The binder covers a surface of protein-L-isoaspartate O-methyltransferase made of a helix bearing aromatic side chains and a lysine, a short hydrophobic strand, and nearby loops that mix nonpolar, polar and acidic residues.

Target sequence: MLSSSPFHGGDMEDRSAKYRAFYAQLICAAARAADPRIEEAFRTVRREPFVGPGPWSICLGGHPYVVTPDDDPAFIYQNTLLALDSARGLNIGMPGAHAHWLSGCAVKEGETVIQIGAGSGYYTAILAHLVGPGGRVHAYEIDQRLAGLARENLRDIAHADVHDRSGIASDLPAADVIYVCAGAAQPATEWLEALRPGGRLVFPLAPEGMHGGMLMITRPDDDAIWPAKFLSRAQFIGCAGLQDAEAGRRLAEAFARGWESVQSLRRKGAPDETCWFAGEGWWLSTAPAPTPTASVQPRADITQA

Starting design, a 78-residue helical minibinder: MSFKDRSSTDSQKEVLKEVLDSFGLPDLFDPKSSIRENLEKVRDFLRKKYSRNFDDEEELEAFVDKKIKFIKLMIKNI

All structures and outcomes here come from computation, with nothing measured at the bench. Each mutant is made from the best design so far, the incumbent, and compared with it.

## Positions 50 and 73

What happens on changing tyrosine 50 to arginine and leucine 73 to lysine?

Prediction: The mutant scores below the incumbent and is dropped. In helix 2, Tyr50 rests against target Phe22, whereas arginine finds no lasting partner. In helix 3, Lys73 keeps leucine's contact with target Val66 and adds a hydrogen bond to the target's Val67 backbone. Lost aromatic packing may outweigh that bond, though neither substitution is tested alone.

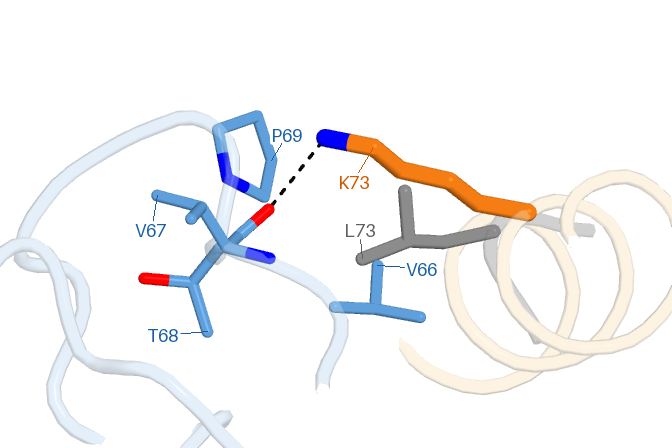
Leucine 73 to lysine, with the old side chain gray, the new one orange, and target Val66, Val67, Thr68 and Pro69 blue. Throughout, dashed lines are the polar contacts of just the one model drawn; the text follows the consensus of the predictions, so the two can differ.

## Positions 3 and 23

What about phenylalanine 3 to aspartate with phenylalanine 23 to leucine, both in helix 1?

Prediction: The pair scores about level with the incumbent, which stays. Position 3 has no steady target contact either way. Phe23 lies against target Leu26, Gln78 and Asn79, while leucine only grazes the first two, suggesting that the ring is dispensable.

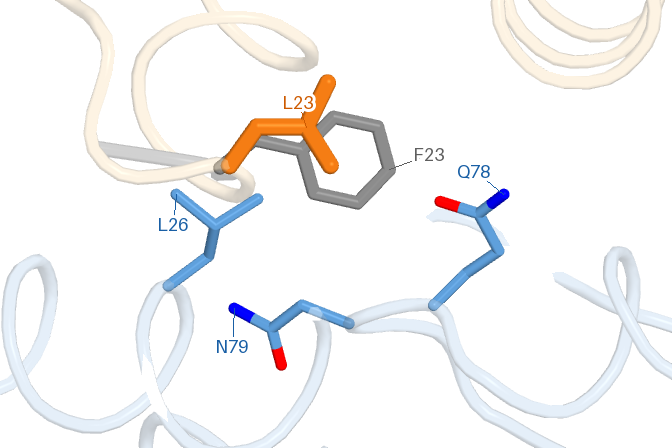
Phenylalanine 23 to leucine beside target Leu26, Gln78 and Asn79.

## Positions 14 and 23

How does glutamate 14 to aspartate fare with phenylalanine 23 to methionine?

Prediction: Scoring above the incumbent, this mutant replaces it. Position 14 stays off the interface, and Met23 merely brushes target Leu26, giving up the ring's broader packing. Elsewhere, binder Asn53 and Phe54 settle against target Phe22, and binder Glu18 against target His63. These shifts may explain the gain, but neither substitution can be credited alone.

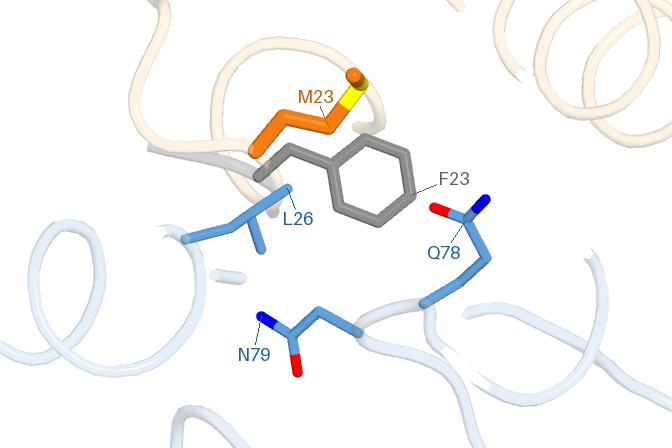
Phenylalanine 23 to methionine beside target Leu26, Gln78 and Asn79.

## Position 67

What does lysine 67 to glutamine do in helix 3?

Prediction: It scores far above the incumbent and is carried forward. Lysine only skims target Leu26, Tyr77 and Gln78. Glutamine packs against target Phe22 and hydrogen bonds to target Gln78. A neutral amide, able to both donate and accept hydrogen bonds, probably suits this partly nonpolar spot better than a charge that is costly to shield from water.

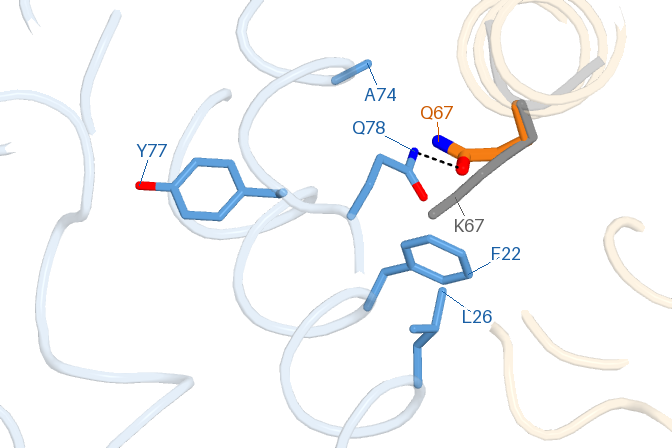
Lysine 67 to glutamine among target Phe22, Leu26, Ala74, Tyr77 and Gln78.

## Position 78

Does isoleucine 78 to tyrosine, at the binder's C terminus, matter?

Prediction: The score is essentially unchanged, so isoleucine stays. Ile78 has no stable contact, whereas tyrosine lies against target Leu60, His63, Pro64 and Val66 and hydrogen bonds to the backbone of Leu60 and Pro64. The contacts do not explain why this brings no gain.

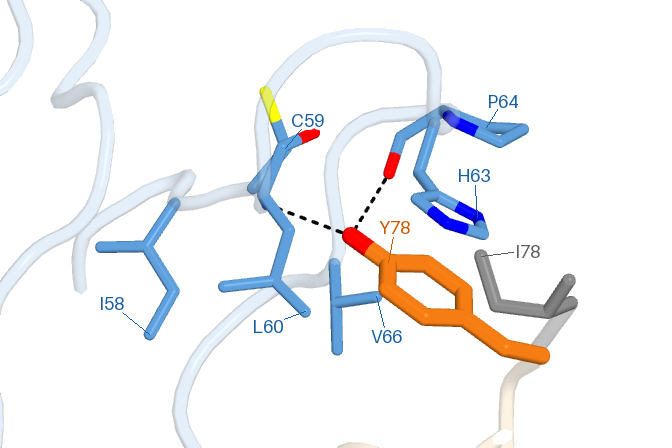
Isoleucine 78 to tyrosine near target Leu60, His63, Pro64 and Val66.

## Positions 77 and 78

What follows from asparagine 77 to aspartate plus isoleucine 78 to valine?

Prediction: The mutant roughly ties with the incumbent and is set aside. Asp77 loses asparagine's contact with target Val66, and position 78 remains unengaged. The binder's tail appears to contribute little.

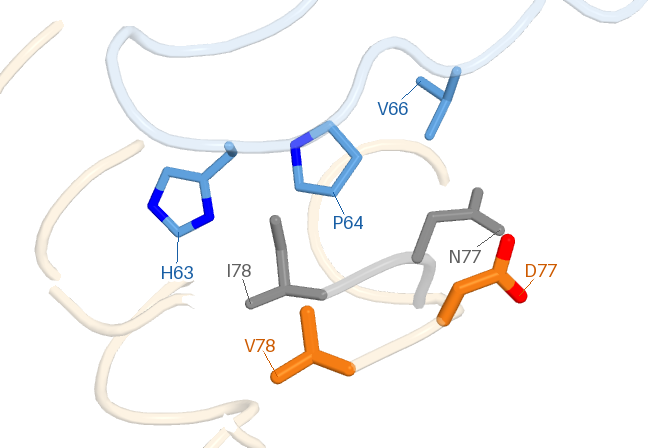
Asparagine 77 to aspartate and isoleucine 78 to valine, with target His63, Pro64 and Val66.

## Positions 23 and 73

How do methionine 23 to valine and leucine 73 to tryptophan perform together?

Prediction: They score below the incumbent and are discarded. Val23, like methionine, touches target Leu26. Trp73 retains leucine's contacts with target Val66, Thr68 and Phe75 and spreads onto Ile58, Val67 and Pro69. Meanwhile, binder Lys69 loses target Pro69 and its salt bridge to target Asp70, and binder Phe54 leaves target Tyr19. The bulky indole may displace its neighbours, although the valine could also be responsible.

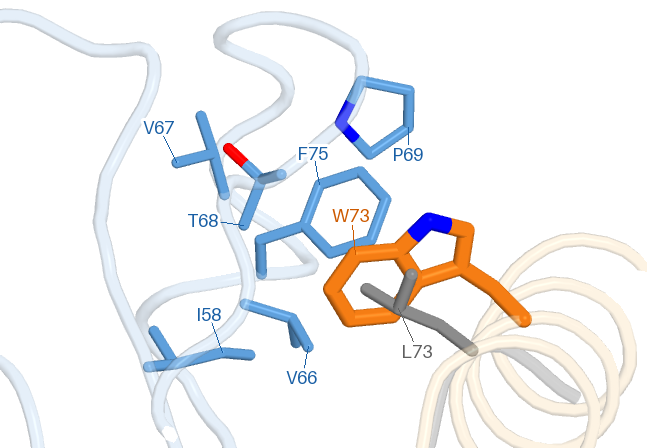
Leucine 73 to tryptophan with target Ile58, Val66, Val67, Thr68, Pro69 and Phe75.

## Position 52

What is the effect of arginine 52 to histidine in helix 2?

Prediction: The score hardly moves, and the incumbent stands. Neither side chain holds a contact with the target, which likely explains the indifference, even though binder Tyr50 gains packing against target Gln25.

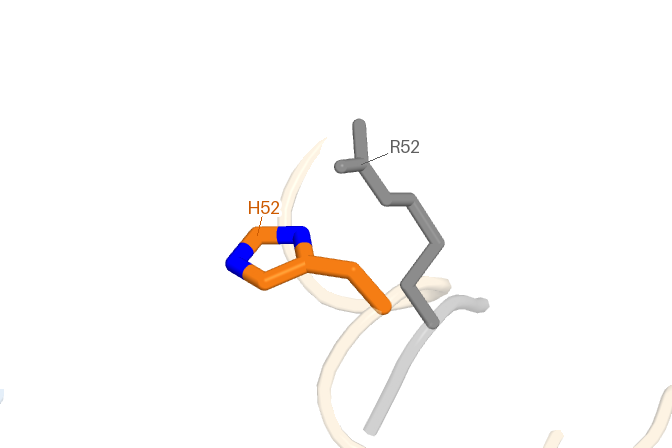
Arginine 52 to histidine, with no target residue near enough to show.

## Positions 15 and 53

What comes of valine 15 to methionine with asparagine 53 to isoleucine?

Prediction: This mutant scores above the incumbent and takes over. In helix 1, the longer Met15 packs against target Leu60 and His63, which valine scarcely reaches. In helix 2, Asn53 only grazes target Lys18, while isoleucine nestles against Lys18, Ala21 and Phe22. Both substitutions plausibly bury more nonpolar surface, but their shares are unknown.

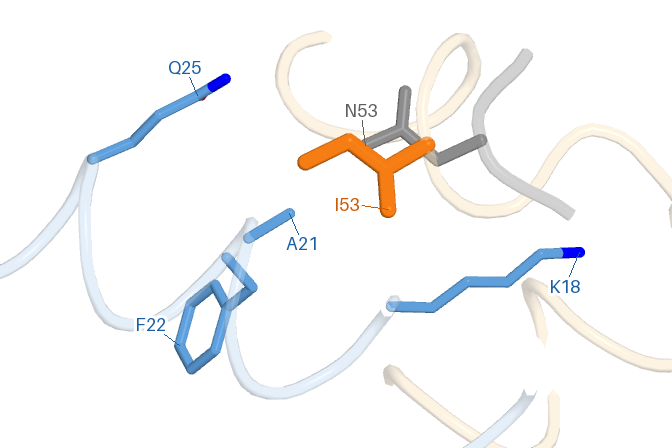
Asparagine 53 to isoleucine beside target Lys18, Ala21, Phe22 and Gln25.

## Position 54

How does the design respond to phenylalanine 54 to histidine, in the loop after helix 2?

Prediction: It scores far below the incumbent, so phenylalanine is retained. Phe54 sits against target Lys18, Tyr19 and Phe22. Histidine keeps none of these contacts, and binder Ile53 also loses target Ala21 and Phe22. The smaller, more polar ring seems unable to anchor the loop on this aromatic patch.

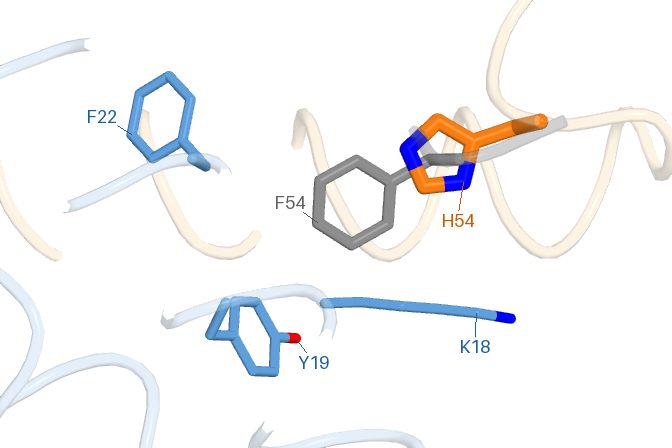
Phenylalanine 54 to histidine with target Lys18, Tyr19 and Phe22.

## Position 52 beside Ile53

What does arginine 52 to histidine do now that its neighbour is isoleucine?

Prediction: Again it scores on a par with the incumbent and is not adopted. Arginine has no regular partner, and histidine only brushes target Gln25, as might be expected at the rim of an interface.

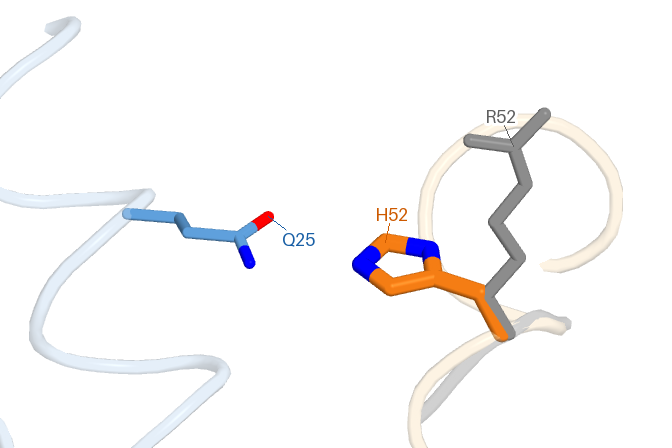
Arginine 52 to histidine near target Gln25.

## Positions 52 and 78

And if arginine 52 to histidine comes with isoleucine 78 to alanine?

Prediction: The two designs score alike, leaving the incumbent in place. His52 again makes a glancing contact with target Gln25 that arginine lacks. Neither isoleucine nor alanine engages the target from position 78, so size there seems unimportant.

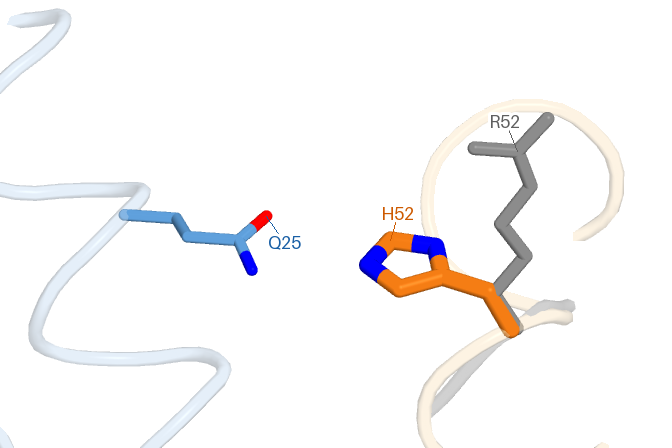
Arginine 52 to histidine in this double mutant, alongside target Gln25.

## Positions 32 and 69

Where do lysine 32 to asparagine and lysine 69 to glutamate leave the design?

Prediction: It scores about even with the incumbent, and neither is kept. Position 32, in a loop, has no steady target contact before or after. In helix 3, Glu69 trades lysine's packing against target Pro69 for Phe75 and sits near the like charge of target Asp70. Any repulsion appears small or offset.

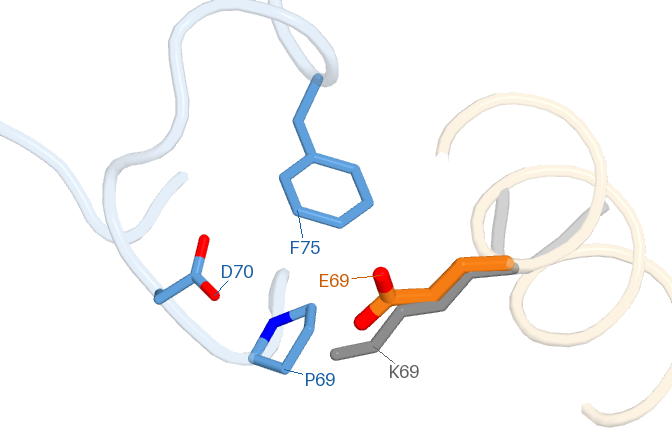
Lysine 69 to glutamate with target Pro69, Asp70 and Phe75.

## Positions 24 and 52

What results from glycine 24 to proline with arginine 52 to histidine?

Prediction: The score stays much the same, and the incumbent remains. In the loop after helix 1, proline rests on target Ala29 and Ala30, which glycine only skims. His52, unlike arginine, hydrogen bonds to target Gln25. These additions may be too peripheral to matter.

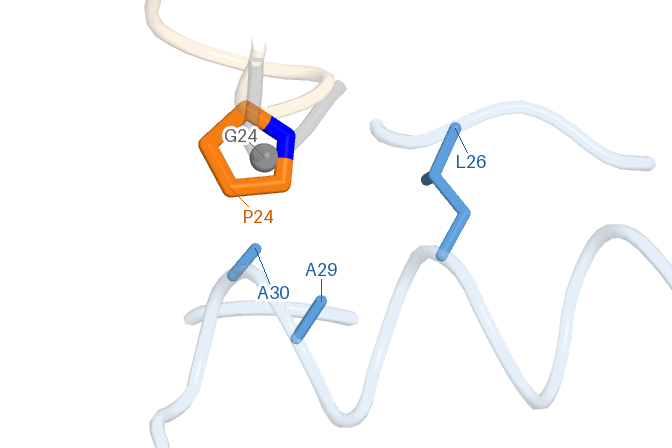
Glycine 24 to proline beside target Leu26, Ala29 and Ala30.

## What the target wants

The best design overall scores far above the start and has a confidently predicted interface. It carries glutamate 14 to aspartate, valine 15 to methionine, phenylalanine 23 to methionine, asparagine 53 to isoleucine and lysine 67 to glutamine.

Final sequence: MSFKDRSSTDSQKDMLKEVLDSMGLPDLFDPKSSIRENLEKVRDFLRKKYSRIFDDEEELEAFVDKQIKFIKLMIKNI

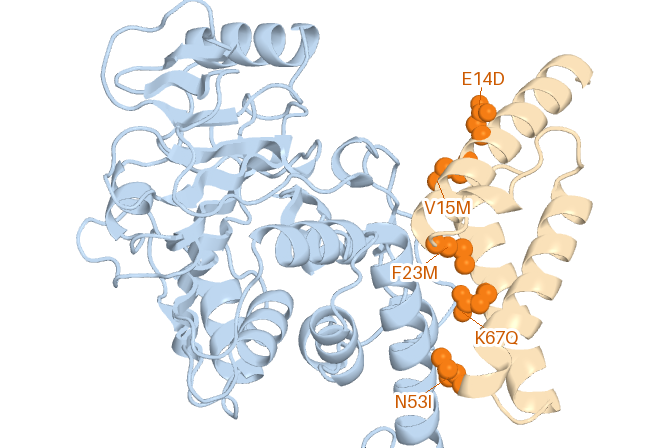
The final complex, with the target pale blue, the binder pale orange and the substituted side chains as orange spheres.

The predictions favor a binder that covers the target helix around Lys18, Tyr19 and Phe22. The clearest evidence is for a nonpolar ring at binder position 54 and a neutral amide at 67 that reaches target Gln78. Nonpolar Ile53 and Met15 in the binder are favored as a pair, as is Met23 with Asp14.

In the model, binder Tyr50 and Phe63 also cover target Phe22, while binder Phe70, Leu73 and Met74 line the surface around target Ile58, Leu60, Val66 and Phe75. Binder Glu59 and Lys66 form salt bridges with target Lys18 and Asp72, respectively. None of these is tested alone.

The predictions disfavor histidine at binder position 54, lysine at 67, positive charges at 50 and 73 together, and tryptophan at 73 with valine at 23. Extra contacts from positions 24, 52 and 78 bring no evident gain, so close, chemically matched packing around target Phe22 looks like the priority.